# Binding a Streptomyces helix-turn-helix protein with an antibody Fv

The starting design was an antibody Fv whose heavy chain (HC) and light chain (LC) met on a largely helical face of a sigma factor-like helix-turn-helix DNA-binding protein from Streptomyces.

Target: MADALASLPPAYREAIVESYAAGRTTRQTATALGLTHETVKSRVFHGLWQLRRILQEQGWASEAAGR

Starting design: VH: EVKLVESGGGLVKPGGSLKLSCAASGFTFSDPFDSWVRQTADKRLEWVASIPYLVNPSYSGSVKGRFTISRDIARNILYLQMSSLRSEDTAMYYCARLDNAFLAMDHWGQGTLVTVSS VL: DVVVTQTPLSLPVSLGDQASISCRSSEVLSDDDLLSNLEWYLQKPGQSPKLLIYKVSNRAPGVPDRFSGSGSGTDFTLKISRVEAEDLGVYYCFDLFSLPPKFGGGTKLEIK

Co-folded model of the target and the binder:
Amino acid sequence: MADALASLPPAYREAIVESYAAGRTTRQTATALGLTHETVKSRVFHGLWQLRRILQEQGWASEAAGR
Amino acid sequence: EVKLVESGGGLVKPGGSLKLSCAASGFTFSDPFDSWVRQTADKRLEWVASIPYLVNPSYSGSVKGRFTISRDIARNILYLQMSSLRSEDTAMYYCARLDNAFLAMDHWGQGTLVTVSS
Amino acid sequence: DVVVTQTPLSLPVSLGDQASISCRSSEVLSDDDLLSNLEWYLQKPGQSPKLLIYKVSNRAPGVPDRFSGSGSGTDFTLKISRVEAEDLGVYYCFDLFSLPPKFGGGTKLEIK
């Protein structure tokens, strides 16, 4: 998880971290980051979409080997 | 106001190559999430590939290794380079763009037909 | 890979009927607003697909209120309370967030 997050563009990682790890709504994240609500939602979507694909690849290749 | 227009479709023999283009105009946001979706003669829709902003593209298993999605951000043109074409690749190819407010493909072109036949 | 099953494949109706279309996913779709992106599209003859419903239940702009979407988990439904001629065509469900993104097989809404 941490490695996959680190591989994201900083803007996407920031939007995800400020929303999910900090327990904010995306509206609260928008206020905290000085962004529009639409921008935060788009960044979270882009980041989570990519993150999910990275984790699928890692899960198939690494965790199938018994880690 | 916003518009997507595909081009580059045509008749090609199996094993051949073809490059599709999708010209986008009228959009005001700068971080596109673009996709190719194809429709076969039986009307089934199939996701082909997507290219998010600033991250690697993703492909359906049926086209991975044969197709390459790319985008010229400055010119607002989406591409699909198709190689090693098969008869199963015969379809109407649509480009689609994610709407930032809905987070769904609200913008579609008219399609361009690709026919792979002997 | 996720499998998306749409029923019925063909739905003959009379104008003014209620219509109901089912979409079932082999994997649970998230109920998080940003991950629960089950969408419905209508494709009329000779046209591109057009977004009707996004995030399970939200109508796209210009979509009449006789269209409603519902569901969660693996089961989703599109309902049309009174079918009009302009509603005829093929309906598809879709989730761009699934692995891989998959369309349902389509439901042709047509006049008896």
């Amino acid at each position: 998880m941490a490695d996959a997050l680190a591989s994201l563009p900083p803007a996407y990682r920031e939007a995800i971290v400020e929303s999910y790890a900090a327990g904010r709504t995306t509206r609260q994240t928008a206020t905290a980051l000085g962004l529009t609500h639409e921008t935060v939602k788009s960044r979270v979507f882009h980041g989570l979409w990519q993150l999910r694909r990275i984790l699928q690849e890692q899960g198939w290749a690494s965790e199938a080997a018994g880690r | 106001e916003v518009k997507l227009v595909e081009s580059g479709g045509g008749l090609v023999k199996p094993g051949g190559s073809l490059k599709l283009s999708c010209a986008a105009s009228g959009f005001t946001f700068s971080d596109p999430f673009d996709s190719w979706v194809r429709q076969t003669a039986d009307k089934r829709l199939e996701w082909v590939a997507s290219i998010p902003y600033l991250v690697n593209p993703s492909y359906s298993g049926s086209v991975k290794g044969r197709f390459t999605i790319s985008r010229d951000i400055a010119r607002n043109i989406l591409y699909l380079q198709m190689s090693s074409l098969r008869s199963e690749d015969t379809a109407m190819y649509y480009c689609a763009r994610l709407d930032n407010a809905f987070l769904a493909m609200d913008h579609w072109g008219q399609g361009t037909l690709v026919t792979v036949s002997s | 890979d996720v499998v998306v099953t749409q029923t019925p494949l063909s739905l003959p109706v009379s104008l003014g009927d209620q219509a109901s279309i089912s979409c079932r996913s082999s994997e649970v779709l998230s109920d998080d607003d940003l991950l629960s992106n089950l969408e419905w599209y209508l494709q009329k003859p000779g046209q591109s697909p057009k977004l009707l419903i996004y995030k399970v239940s939200n109508r796209a702009p210009g979509v009449p209120d006789r269209f409603s979407g519902s569901g969660s988990g693996t089961d989703f439904t599109l309902k049309i309370s009174r079918v009009e001629a302009e509603d005829l065509g093929v309906y598809y469900c879709f989730d761009l967030f699934s692995l891989p993104p998959k369309f349902g097989g389509g439901t042709k809404l047509e006049i008896k």

Residues are numbered sequentially along each chain, and those without an HC or LC label belong to the target. Every structure and binding outcome here was computed, and none was measured.

HC F33 and LC F97 both lay against F45 and W49. CDR-H2 reached P9, Y12 and Q50, CDR-H3 met E38, K41 and F45, CDR-L1 covered Y20, T26, V44 and L48, and CDR-L3 ran along R52, R53 and Q56. Each variant was compared with its parent, the best design up to that point.

## The aromatic patch and its neighbours

HC F33->R, HC A101->G and LC N37->H were assessed together, and the predicted verdict was a large loss. HC F33 had rested against F45, H46 and W49, whereas the other two residues only grazed the target. No reliable pose emerged, perhaps because a charged arginine suited this aromatic surface poorly.

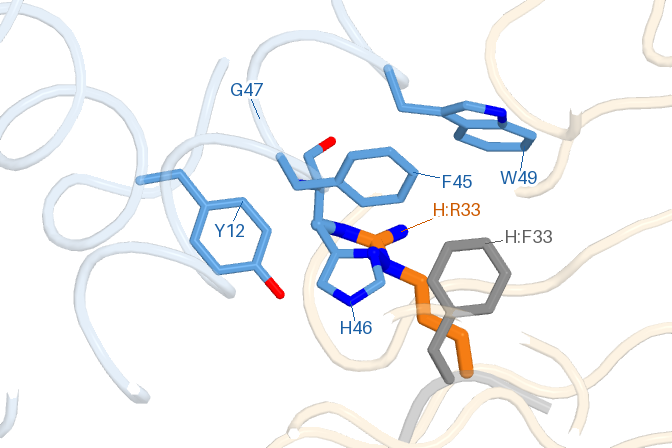
HC F33->R near target F45, H46 and W49, with the old side chain in gray, the new one in orange and target residues in blue. Only one of the repeated predictions is pictured each time, with dashes for its possible hydrogen bonds; the text follows the consensus of the predictions, so the two can differ.

Under HC F33->L and LC L34->Q, the modelled interface became much weaker. The first mutation removed an aromatic ring, and the second put a polar amide where leucine had contacted T26 and V44. Either could have loosened nonpolar packing, but the complex was too uncertain to tell.

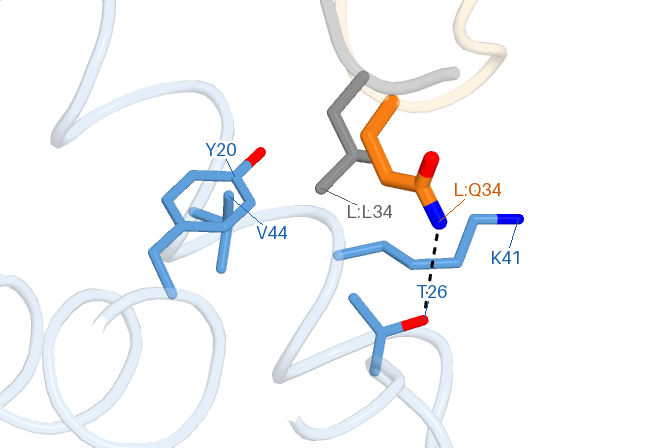
LC L34->Q beside target Y20, T26, K41 and V44.

Against the target, the variant with HC V55->Y, LC S98->W and LC L99->F was predicted to perform worse than the parent. The tyrosine reached L8 but left Y12, while the tryptophan traded a backbone hydrogen bond to R53 for one to W49. The phenylalanine settled against W49 and R53. Despite a new salt bridge from HC D31 to R43, HC S50 and HC P52 lost W49, suggesting that the added bulk displaced existing packing.

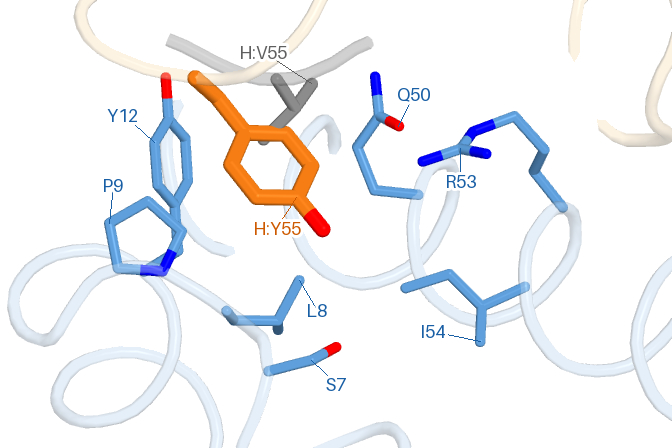
HC V55->Y among target L8, P9, Y12 and Q50.

As a variant of the parent, HC P32->H with LC F97->P was a far weaker predicted binder. HC P32 had only brushed H46, but LC F97 had spanned F45, L48, W49 and R52. No dependable pose was found. Proline plausibly could not fill that space and may also have distorted CDR-L3.

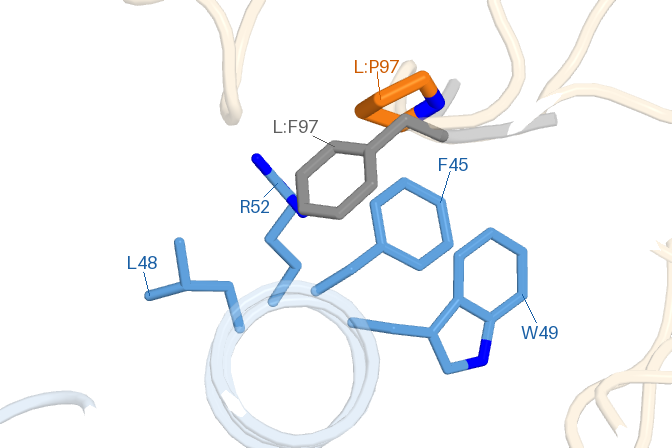
LC F97->P facing target F45, L48, W49 and R52.

For HC F33->I with LC L99->E, the computed verdict was a large loss. Glutamate might have paired with R52 or R53, where leucine had packed, but no binding mode could be assigned with confidence. Branched isoleucine may have been a poor substitute for the flat ring against F45, H46 and W49.

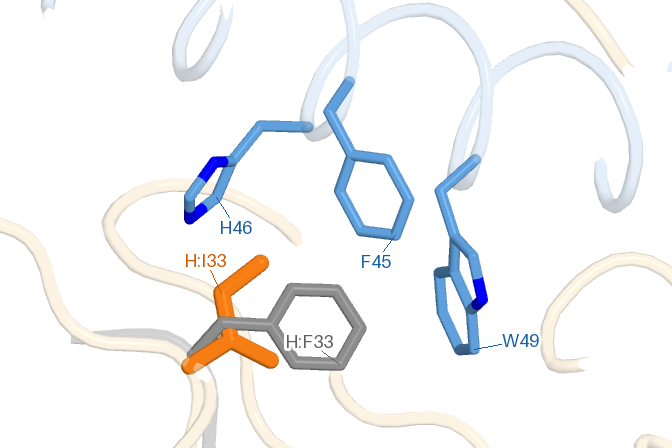
HC F33->I near target F45, H46 and W49, with the variant laid onto the earlier design's pose.

With HC P52->K, LC L35->Y and LC P101->D, the predicted interface weakened greatly. HC P52 had lain against W49 and LC L35 against L48, while LC P101 skimmed R53. Replacing two prolines with charged residues may have unsettled the loops, though the placement was too uncertain to confirm this.

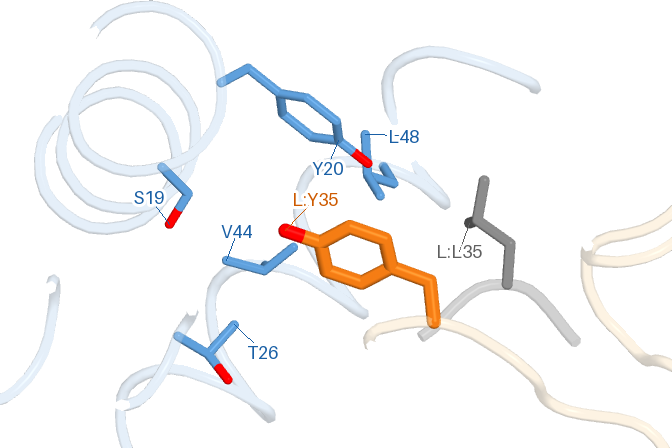
LC L35->Y near target Y20, V44 and L48.

## Along the helix from K41 to R53

The HC L103->V and LC S98->D variant fared worse than the parent in the prediction. The shorter valine kept F45 but no longer reached K41. The aspartate formed a salt bridge with R52 in place of the backbone hydrogen bond to R53, and LC K55 no longer sat near the like charge of K41. These electrostatic gains apparently did not repay the lost contacts.

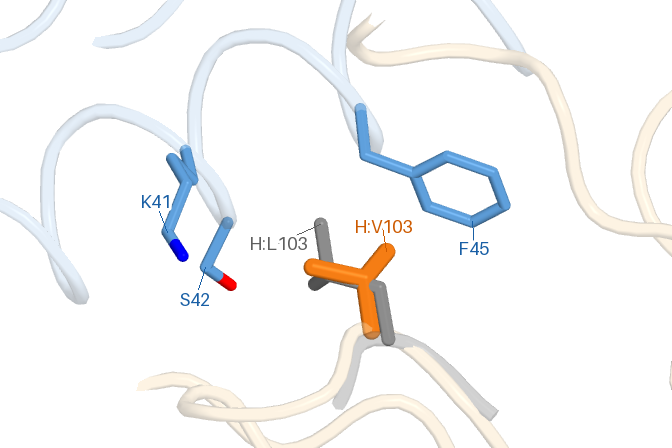
HC L103->V beside target K41, S42 and F45.

HC S50->T with LC F97->M gave a stronger predicted binder than the parent. Threonine kept the contact with W49 while adding a methyl group. Methionine still covered F45, L48 and W49, and now engaged R52 through a backbone hydrogen bond, perhaps because its flexibility let the loop settle. Both mutations were carried forward.

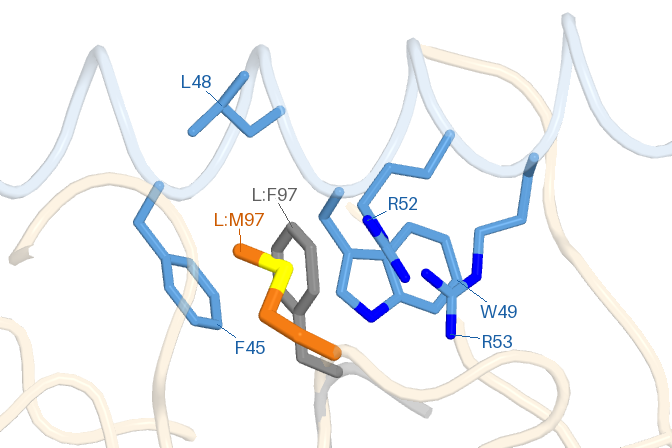
LC F97->M against target F45, L48, W49 and R52.

The computed verdict on LC D33->E with LC L34->I was a gain. The aspartate had made no lasting contact, whereas the longer glutamate hydrogen-bonded to T26. Isoleucine retained T26 and V44 and added K41, F45 and L48, suggesting a closer fit to this mostly nonpolar surface. The pair became part of the parent.

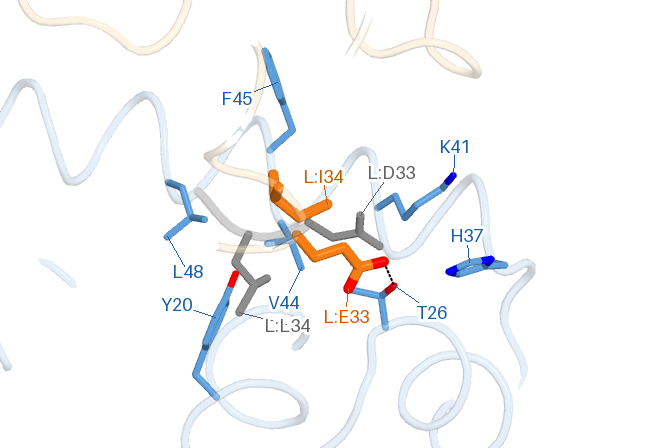
LC D33->E and LC L34->I near target T26, K41, V44, F45 and L48.

## The rim of the site

Under HC P32->Y and HC V55->G, the interface was predicted to become far weaker. The tyrosine found no steady partner, and glycine gave up the valine's packing on P9, Y12 and Q50. HC F33 also lost F45 and HC P52 lost W49, although HC K64 gained a salt bridge to E57. Replacing the proline may have shifted the neighbouring HC F33.

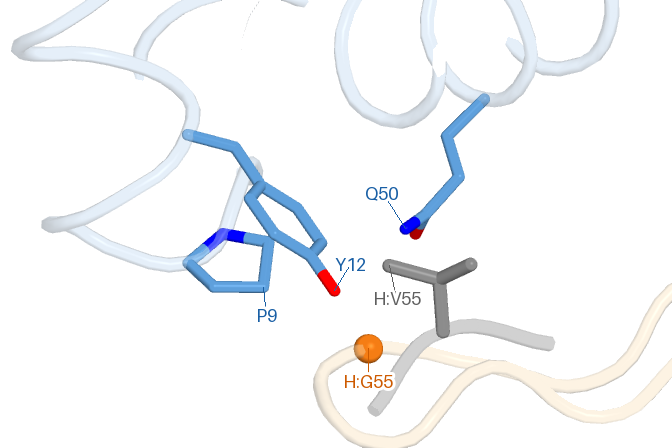
HC V55->G near target P9, Y12 and Q50.

The variant carrying HC Y53->R, HC L103->H and LC L99->R performed far worse than the parent in the model. HC R53 lost the backbone hydrogen bond to Y12, and the histidine kept K41 and F45 but not S42. LC R99 left R53 and brought a positive charge close to R52, a likely source of repulsion. The bond from LC E33 to T26 also disappeared.

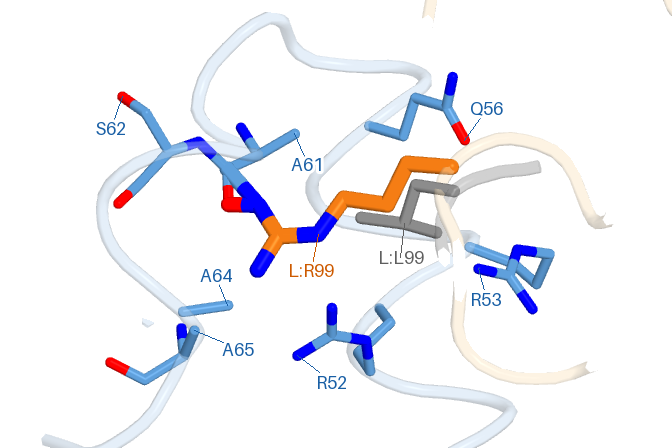
LC L99->R beside target R52, R53 and Q56.

Relative to the parent, LC L35->Y with LC L96->Y was a much weaker predicted binder. LC Y35 added contacts with Y20 and V44, including a hydrogen bond to Y20. However, LC Y96 lost the leucine's packing on F45 and its backbone bond to R53, bonding to W49 instead. LC E33 also released T26, so the larger rings may have pushed the loops out of position.

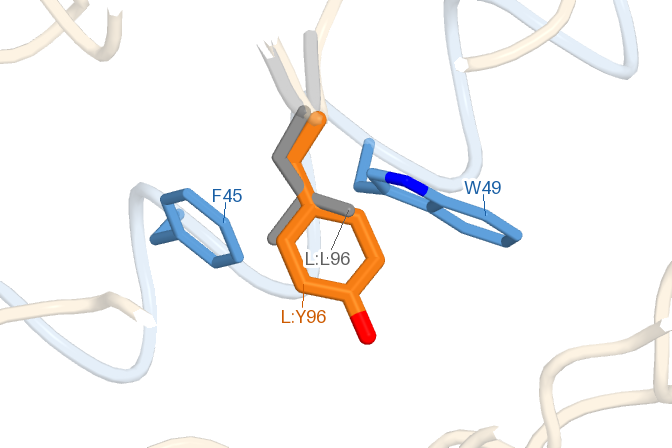
LC L96->Y beside target F45 and W49.

HC N100->D with HC L103->F drew a predicted verdict of a large loss. The aspartate gained a hydrogen bond to S42, and phenylalanine contacted the same residues as leucine had, so the local contacts did not explain the result. Farther away, LC E33 lost T26, and LC L96 and LC P101 lost W49.

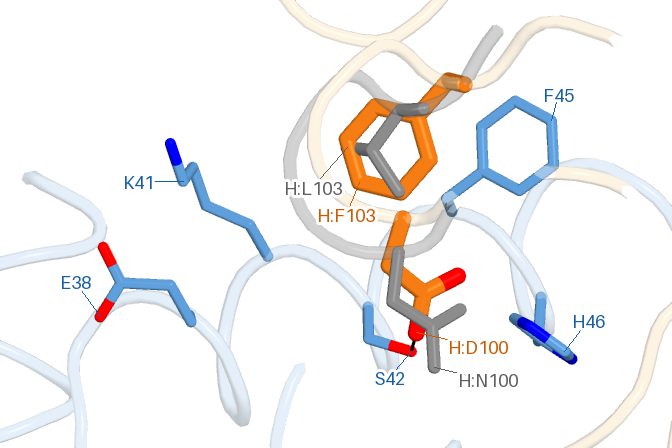
HC N100->D and HC L103->F near target E38, K41, S42 and F45.

With HC V55->G, HC A101->S and LC S98->A, the modelled interface became stronger. The serine hydroxyl bonded to E38, which alanine had only grazed, and LC A98 kept the backbone bond to R53. Glycine again made little contact, but HC L54 took over the backbone bond to Y12, HC P52 moved from W49 to Q50, and framework residue HC W47 met W49. Having appeared in both a loss and a gain, the glycine could not be judged alone. All three mutations were retained.

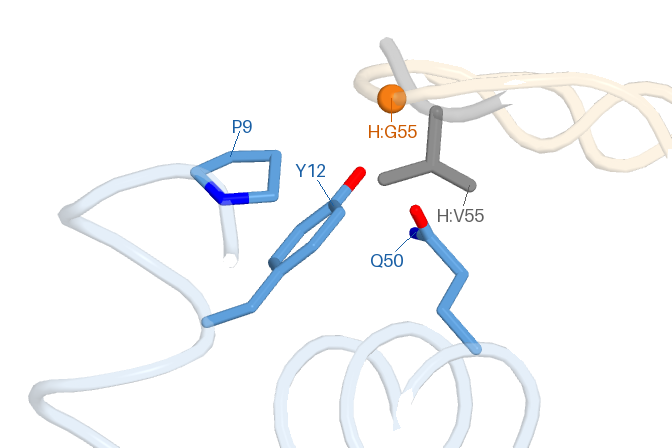
HC V55->G beside target P9, Y12 and Q50.

Against the target, the HC T50->L and HC G55->N variant was predicted to do far worse than the parent. Leucine still touched W49 and asparagine hydrogen-bonded to Q50, but HC W47 lost W49 and HC L54 lost its backbone bond to Q50. The larger side chains may have crowded out their neighbours.

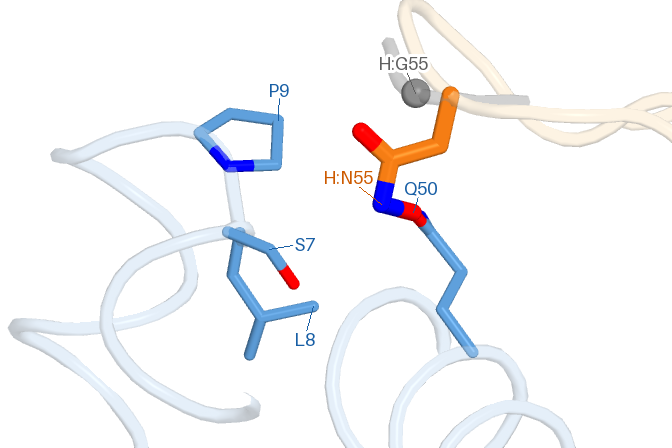
HC G55->N near target P9 and Q50.

## The interface as a whole

The best design carried HC S50->T, V55->G and A101->S, together with LC D33->E, L34->I, F97->M and S98->A. It had a confidently modelled interface and was predicted to bind far better than the starting design.

Final design: VH: EVKLVESGGGLVKPGGSLKLSCAASGFTFSDPFDSWVRQTADKRLEWVATIPYLGNPSYSGSVKGRFTISRDIARNILYLQMSSLRSEDTAMYYCARLDNSFLAMDHWGQGTLVTVSS VL: DVVVTQTPLSLPVSLGDQASISCRSSEVLSDDEILSNLEWYLQKPGQSPKLLIYKVSNRAPGVPDRFSGSGSGTDFTLKISRVEAEDLGVYYCFDLMALPPKFGGGTKLEIK

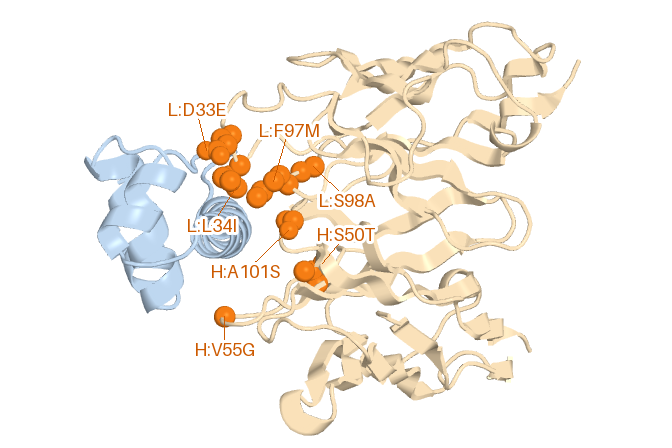
The final complex, with the target in pale blue, the binder in pale orange and side chains that differ from the start as orange spheres.

Because mutations always came in combination, preferences at single positions remain inferences. The predictions favored a nonpolar core over F45, L48 and W49, built from phenylalanine at HC 33, leucine at HC 103, LC 35 and LC 96, isoleucine at LC 34 and methionine at LC 97. Small residues suited HC 50 and LC 98, and glycine was tolerated at HC 55. At the rim, they favored glutamate at LC 33 for T26, serine at HC 101 for E38, leucine at LC 99 along R52 and R53, and backbone hydrogen bonds to Y12, Q50 and R53.

The predictions argued against replacing HC F33 or the loop prolines, adding bulky aromatics to already packed positions, and placing positive charge beside R52. A new salt bridge or hydrogen bond was a poor trade when existing packing was lost with it.